# Supplementary Note: Interface Mutations in a Nanobody Modelled Against a RelE/ParE Family Toxin

The site was distinguished by an aspartate on the target's first helix, a negatively charged residue approached by several binder side chains at once. The target was a type II toxin-antitoxin system RelE/ParE family toxin from Pseudonocardiales, and the binder was a nanobody. Structures and binding outcomes alike were computed by a prediction model; no assay measured any of them.

Target sequence: MYRVVTYPEASDQIDELPPHLLGDYARALDVLAAAPWDGPPHNANNPDAEVRRWLFGPLGVGQVLYLVLEREREVHVLRVVWLELPDD

Starting nanobody sequence: QVQLVESGGGLVQAGGSLRLSCAASGRTFSLLDFGWFRQAPGKEREIVGAIFANDGSTYYADSVRGRVTISRDYAQNTVYLQMNSLKPEDTAVYYCAAHYQLAVPEVSKAEGWRYWGQGTQVTVSS

A model of the two together, with the target as the first chain:
Amino acid sequence: MYRVVTYPEASDQIDELPPHLLGDYARALDVLAAAPWDGPPHNANNPDAEVRRWLFGPLGVGQVLYLVLEREREVHVLRVVWLELPDD
Amino acid sequence: QVQLVESGGGLVQAGGSLRLSCAASGRTFSLLDFGWFRQAPGKEREIVGAIFANDGSTYYADSVRGRVTISRDYAQNTVYLQMNSLKPEDTAVYYCAAHYQLAVPEVSKAEGWRYWGQGTQVTVSS
Repeated sequence: MYRVVTYPEASDQIDELPPHLLGDYARALDVLAAAPWDGPPHNANNPDAEVRRWLFGPLGVGQVLYLVLEREREVHVLRVVWLELPDD
Repeated sequence: QVQLVESGGGLVQAGGSLRLSCAASGRTFSLLDFGWFRQAPGKEREIVGAIFANDGSTYYADSVRGRVTISRDYAQNTVYLQMNSLKPEDTAVYYCAAHYQLAVPEVSKAEGWRYWGQGTQVTVSS
């Protein structure tokens, strides 16, 4: 298992997560702790990069941007973003 | 925005018990690790213990092991510190702290915790 470490910028974003995405985010972190290299690279032009992304939530509206530190066995969560739809 | 408010402090005789509460605002309670710290006059803030979001496991400092229990109530968005067999050296301001996942070695370092309450005074008389 990889240890998950959350950066300050990501913490500010997680503070604002919509309630319906909280469970999906928690499950995404469980997957990243187990298999962080399964996420595609953030920059497709640099597919070996340790910076990767993982989609979560309905229709993949959420995204975790993270860094894999293989030597340390850590996953560093850099940013958490999502698409918000307006209310009717 | 996460805000933490401690309560339950007060004056208690040595050997007594006290339960501190930490009410957390915001909608991300289920994602947070929580810690209790204390600071006695003239001393550095030190960890008392923590409870982790991912599996509900707990950590306790050696100085309080066997005398304290940390628990949380997801319905009330509240974390508790139950302290038993209190000693005069437990006299301190007690702080609730929180963060989104932190590596275990940093758990005892106050600098690793992002959100802090205002503190509640516990005084143990002999």

Numbering runs sequentially along each chain. The aspartate was the target's Asp15. In the starting model, binder Tyr100 and Tyr115 hydrogen-bonded to it, and binder Thr28 packed against it. Nearby, binder Arg114 formed a salt bridge with the target's Asp12, and binder Leu31 lay against Leu22, Tyr25 and Ala26 of the next helix. Each trial below was compared with the running best, the best design found up to that point.

## CDR1 beside the acidic helix

Trial 1 made the mutation R27G. Binder Arg27 formed a salt bridge with the target's Glu16, packed on Glu16 and Pro19, and hydrogen-bonded through its side chain to the backbone of Glu16 and Leu17. Relative to the running best, R27G was predicted to bind worse, and the starting design was retained. The model did not place Gly27 reliably. Glycine has no side chain with which to replace the charge or the hydrogen bonds, which probably accounts for the loss.

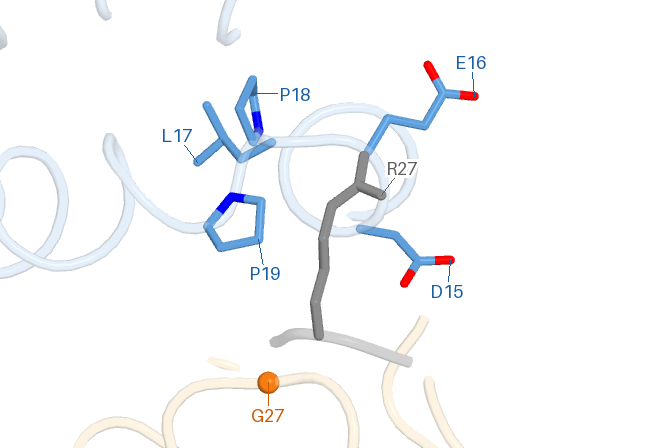
R27G in close-up, with the old side chain in gray, the new residue in orange and the target's Asp15, Glu16, Leu17, Pro18 and Pro19 in blue. Throughout, dashed lines are the polar contacts of just the one model drawn; the text counts only contacts that most of the models share.

## CDR2 along the first strand

Trial 2 combined N54Q with E106T. Neither binder Asn54 in CDR2 nor Glu106 in CDR3 had a steady contact with the target. The N54Q, E106T variant showed improved predicted binding to the target and became the running best. Gln54 hydrogen-bonded to the backbone of the target's Tyr2 and Val4 and packed on Arg3 and Val4, while Thr106 still touched nothing steadily. Glutamine carries the same amide as asparagine on a longer side chain, which may explain its reach, although the two mutations were not separated. Elsewhere, Arg27 lost its salt bridge with Glu16 and packed on Leu22.

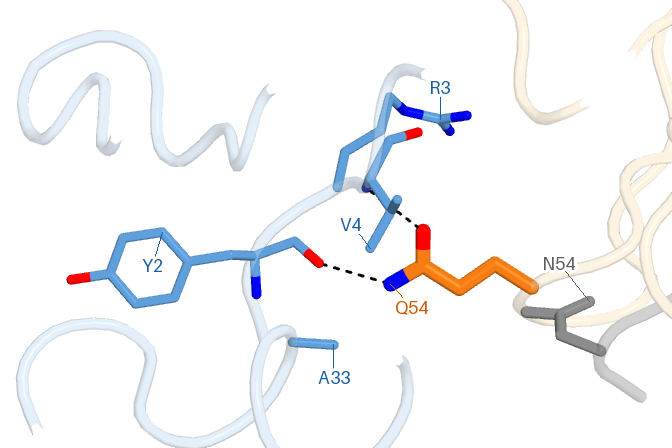
N54Q in close-up, with the target's Tyr2, Arg3, Val4 and Ala33.

Trial 3 combined F52H with Y100F. Binder Phe52 made only marginal contact with the target's Arg3. Binder Tyr100 packed on Thr6, Ser11 and Ile14 and hydrogen-bonded to Asp15. With both mutations in place, binding to the target dropped, per the model, and the running best was kept. His52 gained a hydrogen bond to Arg3 and packed on it. Phe100 kept the packing but lost the bond to Asp15, as expected of a ring without a hydroxyl. That loss may have outweighed the gain at Arg3, but the pair leaves the point open.

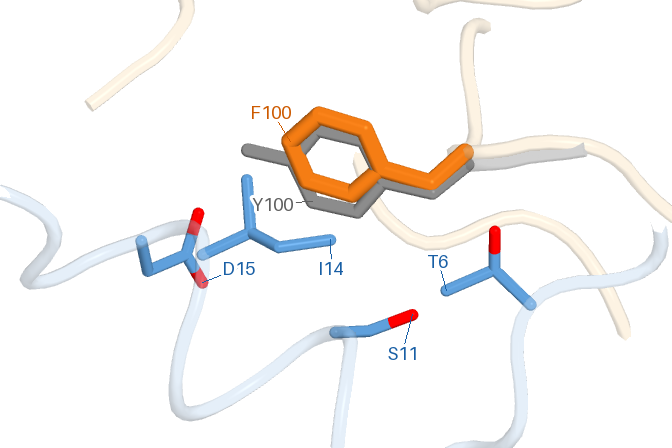
Y100F in close-up, with the target's Thr6, Ser11, Ile14 and Asp15.

## CDR3 between helix and strand

Trial 4 combined A103S with R114F. Binder Ala103 packed on the target's Val5. Binder Arg114 packed on Ser11 and Asp12 and formed salt bridges with Asp12 and Asp15. The predicted affinity of this pair was flagged far down, so the running best stood. Neither new residue was placed reliably. Phenylalanine has no charge to offer two aspartates, a likely contributor, though the share of A103S is unknown.

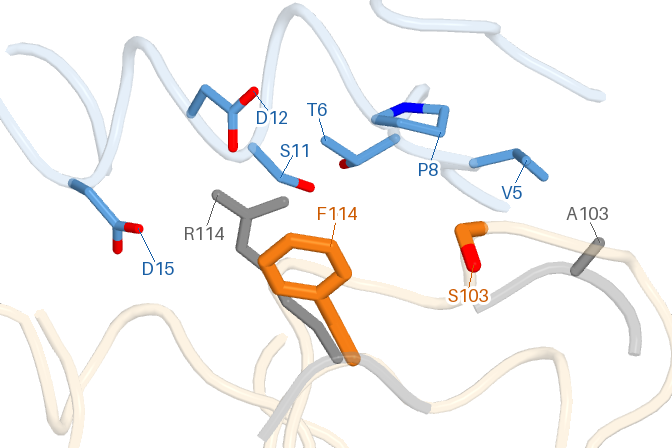
R114F and A103S in close-up, with the target's Val5, Thr6, Pro8, Ser11, Asp12 and Asp15.

Trial 5 made Y100R alone, at the tyrosine that packed on the target's Thr6, Ser11 and Ile14 and hydrogen-bonded to Asp15. Had Y100R gone ahead, the running best would have been much the better binder of the target, by prediction; it was therefore retained. Arg100 had no reliable placement. A positive charge might seem suited to Asp15, but arginine lacks the aromatic ring that covered the neighboring residues, and this probably mattered more.

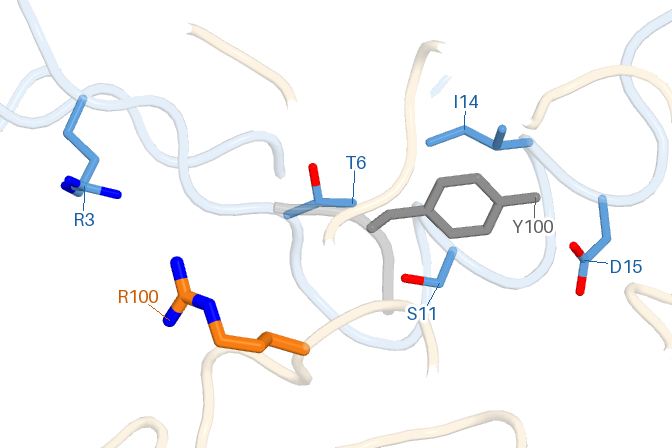
Y100R laid onto the earlier design's pose, with the target's Arg3, Thr6, Ser11, Ile14 and Asp15.

Trial 6 combined V104L with A110P. Binder Val104 packed on the target's Arg3, and Ala110 had no steady contact. Relative to the running best, the V104L, A110P variant was predicted to bind better, and it was carried forward. Leu104 still packed on Arg3 and Pro110 still touched nothing steadily. The listed contacts therefore do not explain the gain, and neither mutation can be credited alone.

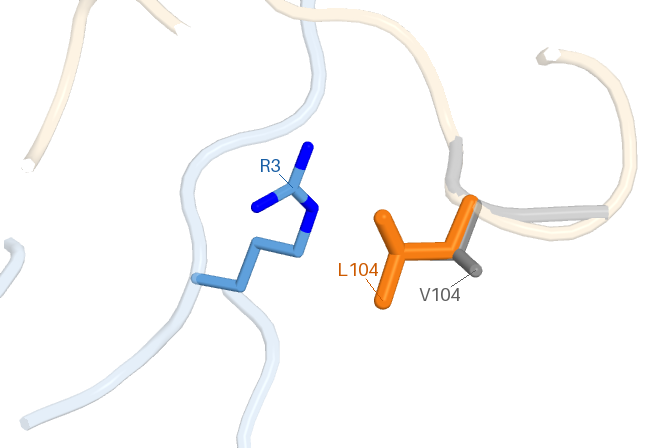
V104L in close-up, with the target's Arg3.

## CDR1 and the flanking loops

Trial 7 combined R27N with L104A. In the running best, binder Arg27 packed on the target's Pro19 and Leu104 packed on Arg3. The R27N, L104A variant showed reduced predicted binding to the target and was not adopted. Asn27 made only marginal contact with Pro19 and Leu22, and Ala104 only grazed Arg3. Both new side chains are smaller, which plausibly cost contact surface at each position.

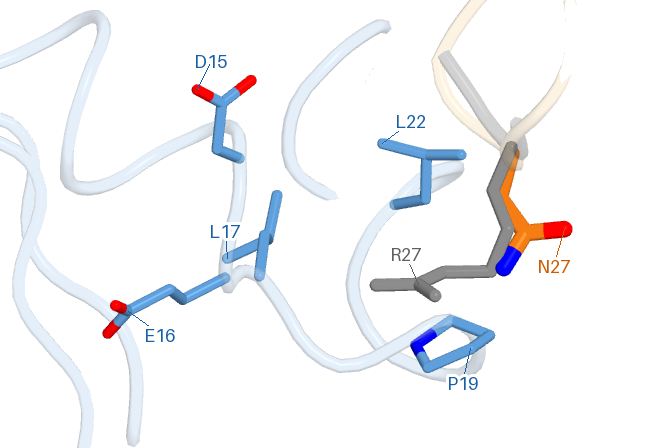
R27N in close-up, with the target's Asp15, Glu16, Leu17, Pro19 and Leu22.

Trial 8 combined L31M with L102K. Binder Leu31 packed on the target's Tyr25 and Ala26, while the backbone of binder Leu102 hydrogen-bonded to Arg3. With this pair, binding to the target dropped sharply, per the model, and the running best was kept. Neither Met31 nor Lys102 was placed reliably. Lysine would bring a positive charge close to the target's positively charged Arg3, a possible reason, but the effect of L31M was not isolated.

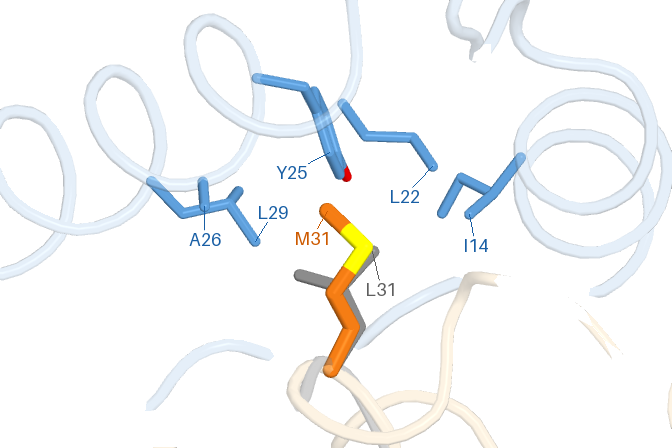
L31M in close-up, with the target's Ile14, Leu22, Tyr25, Ala26 and Leu29.

Trial 9 combined Q54N with R114K. Binder Gln54 hydrogen-bonded to the backbone of the target's Tyr2 and Val4 and packed on Arg3 and Val4. Binder Arg114 packed on Ser11 and Asp12 and bridged Asp12 and Asp15. The computed affinity flag for the pair was strongly down, and the running best remained. Asn54 kept only the bond to the backbone of Val4. Lys114 kept both salt bridges but not the packing, and Tyr100 gained packing on Asp15. The thinner contacts at both mutated positions are the likely reason, in proportions that cannot be assigned.

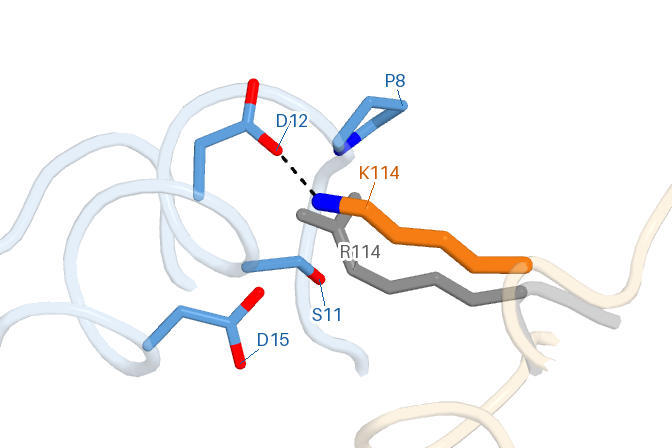
R114K in close-up, with the target's Pro8, Ser11, Asp12 and Asp15.

Trial 10 made R27W alone, at the arginine that packed on the target's Pro19. If R27W had gone ahead, the running best would have been the better binder of the target, according to the model, so it was retained. Trp27 hydrogen-bonded to the backbone of Leu17 and packed on Leu17 and Pro19, while Leu31 gained packing on Leu22. These contacts do not explain the decline. Loss of a positive charge near the target's Glu16 is one possibility.

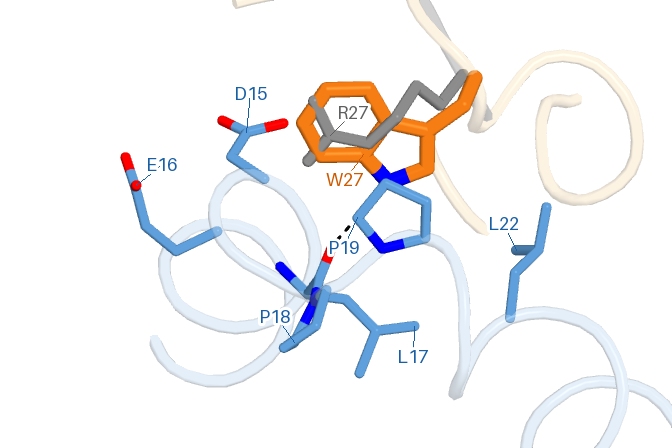
R27W in close-up, with the target's Asp15, Glu16, Leu17, Pro18, Pro19 and Leu22.

## The surroundings of Arg3 and Asp15

Trial 11 combined D33N with F52H. Binder Asp33 and Phe52 each made slight contact with the target's Arg3. Relative to the running best, the D33N, F52H variant was predicted to bind far worse, and it was set aside. Neither new residue was placed reliably. Asparagine removes a negative charge near the positive Arg3, which may have contributed, but the pair does not isolate it.

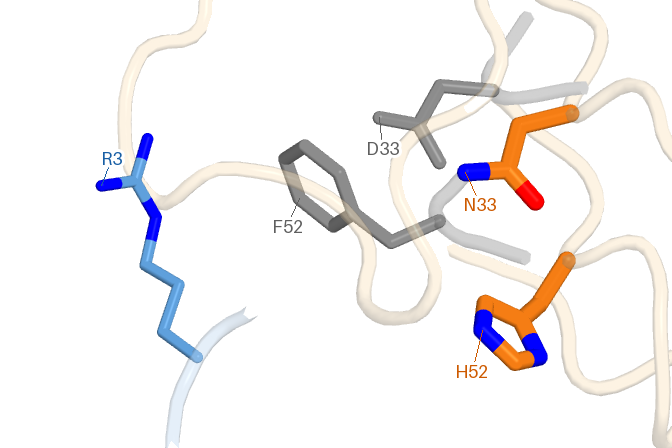
F52H and D33N in close-up, with the target's Arg3.

Trial 12 made R114Y alone, replacing the arginine that packed on the target's Ser11 and Asp12 and bridged Asp12 and Asp15. The R114Y variant showed greatly reduced predicted binding to the target, and the running best was unchanged. Tyr114 could not be placed with confidence. Tyrosine is neutral at ordinary pH, so the loss of both salt bridges is the probable cause.

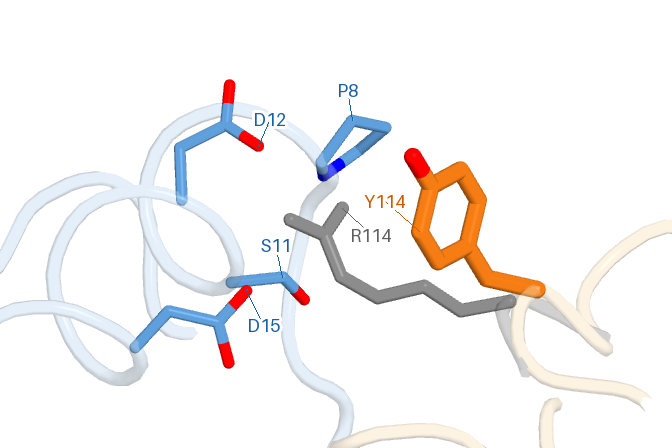
R114Y laid onto the earlier design's pose, with the target's Pro8, Ser11, Asp12 and Asp15.

Trial 13 combined Y100F with L102F. Binder Tyr100 packed on the target's Thr6, Ser11 and Ile14 and hydrogen-bonded to Asp15; the backbone of Leu102 hydrogen-bonded to Arg3. Binding to the target fell steeply, per the model, and the running best was kept. Neither phenylalanine had a reliable position. The missing hydroxyl at position 100 probably contributed, while the effect of the bulkier ring at 102 remains unseparated.

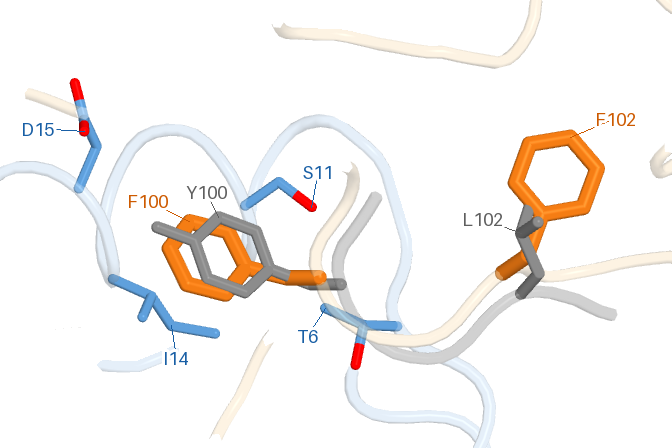
Y100F and L102F in close-up, with the target's Thr6, Ser11, Ile14 and Asp15.

## Strand and helix contacts

Trial 14 made Q101N alone. Binder Gln101 packed on the target's Val4 and Val5, shared a backbone-to-backbone hydrogen bond with Thr6, and formed a further hydrogen bond to Thr6. The predicted affinity flag for Q101N was up, and the variant became the running best. Asn101 reproduced every one of these contacts, so they do not explain the gain. Asparagine keeps the amide on a shorter side chain, which evidently sufficed in the model.

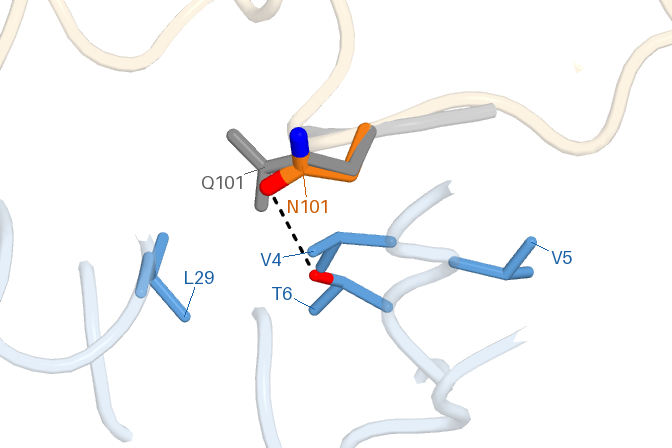
Q101N in close-up, with the target's Val4, Val5, Thr6 and Leu29.

Trial 15 combined L31Q with Y100R. Binder Leu31 packed on the target's Tyr25 and Ala26, and Tyr100 held its contacts with Thr6, Ser11, Ile14 and Asp15. Had this pair gone ahead, the running best would have been by far the better binder of the target, by prediction, and it was kept. Neither residue was placed reliably. Y100R alone had already been predicted to cause a large loss, so it probably weighed here too; the share of L31Q is unclear.

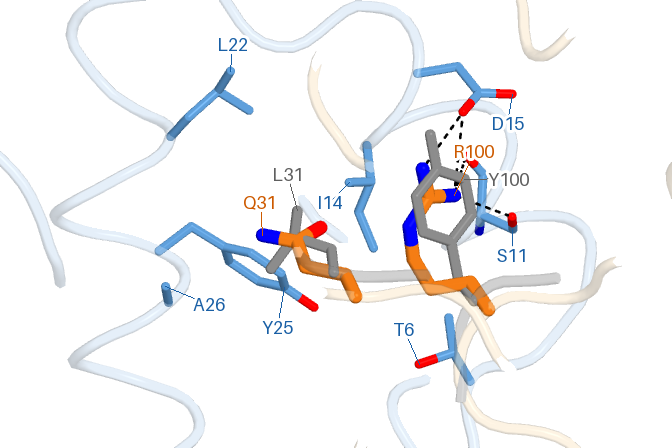
Y100R and L31Q in close-up, with the target's Thr6, Ser11, Ile14, Asp15, Leu22, Tyr25 and Ala26.

Trial 16 combined F52D with Q54M. Binder Phe52 touched the target's Arg3 slightly, and Gln54 hydrogen-bonded to the backbone of Tyr2 and Val4 while packing on Arg3 and Val4. Relative to the running best, the F52D, Q54M variant was predicted to bind far worse and was not carried forward. Asp52 had no steady contact. Met54 packed on Val4 and Leu29 but lost both hydrogen bonds, which its side chain lacks the amide to make. That is a likely factor, though F52D was not tested apart.

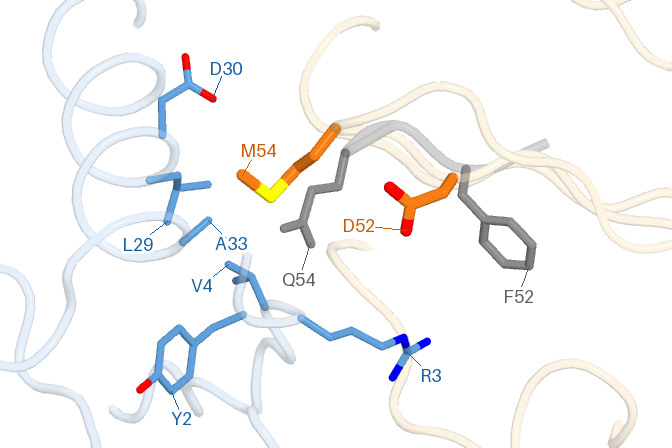
Q54M and F52D in close-up, with the target's Tyr2, Arg3, Val4, Leu29, Asp30 and Ala33.

Trial 17 combined P105S with R114K. Binder Pro105 had no steady contact, whereas Arg114 packed on the target's Ser11 and Asp12 and bridged Asp12 and Asp15. The P105S, R114K variant showed reduced predicted binding to the target, and the running best was retained. Ser105 also touched nothing steadily. Lys114 kept only the salt bridge with Asp12. Lysine preserves the charge but held fewer contacts, a plausible reason for the decline.

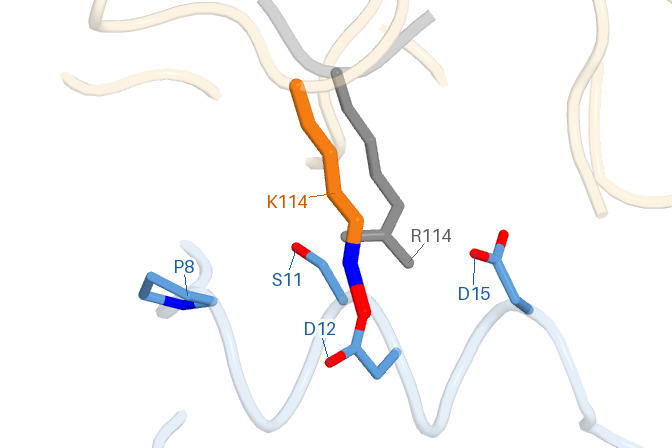
R114K in close-up, with the target's Pro8, Ser11, Asp12 and Asp15.

## The final design

The overall best was the design from trial 14, which carried N54Q, Q101N, V104L, E106T and A110P. Its predicted binding was far better than that of the starting nanobody, and its interface was modelled with confidence.

Final nanobody sequence: QVQLVESGGGLVQAGGSLRLSCAASGRTFSLLDFGWFRQAPGKEREIVGAIFAQDGSTYYADSVRGRVTISRDYAQNTVYLQMNSLKPEDTAVYYCAAHYNLALPTVSKPEGWRYWGQGTQVTVSS

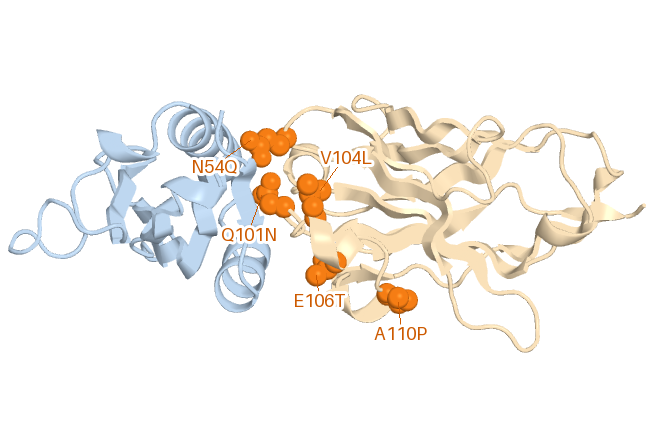
The whole final complex, with the target in pale blue, the binder in pale orange and the side chains that differ from the start as orange spheres.

## What this target wants from a binder

The predictions favored a positive charge facing the target's Asp12 and Asp15. Arginine at binder position 114 suited it best: tyrosine alone was predicted to be far worse, phenylalanine fared as badly in a pair, and lysine, though charged, appeared only in pairs that lost. At position 100 they favored tyrosine, which joins an aromatic surface for Thr6, Ser11 and Ile14 to a hydrogen bond with Asp15. Arginine alone lost heavily there, and phenylalanine lost in both of its pairs.

Along the target's first strand, an amide side chain worked well. Glutamine at position 54 reached the backbone of Tyr2 and Val4, and the pairs that replaced it with asparagine or methionine were predicted to be far worse. At position 101, asparagine was favored over glutamine. Leucine at 104 belonged to a favorable pair, but its own contribution is unproven.

In CDR1, arginine at position 27 was preferred to glycine and tryptophan, each tested alone, and to asparagine in a pair. Leucine at 31 offered a hydrophobic contact for Tyr25 and Ala26, and both pairs that changed it lost heavily, without showing how much was due to that position. The same doubt covers positions 33, 52 and 102 near Arg3, where every change came in a losing pair.

The predictions therefore advise against neutral side chains at 114, against losing either the ring or the hydroxyl at 100, and against giving up the amide at 54. They also caution that added contacts, as with tryptophan at 27, need not bring better predicted binding.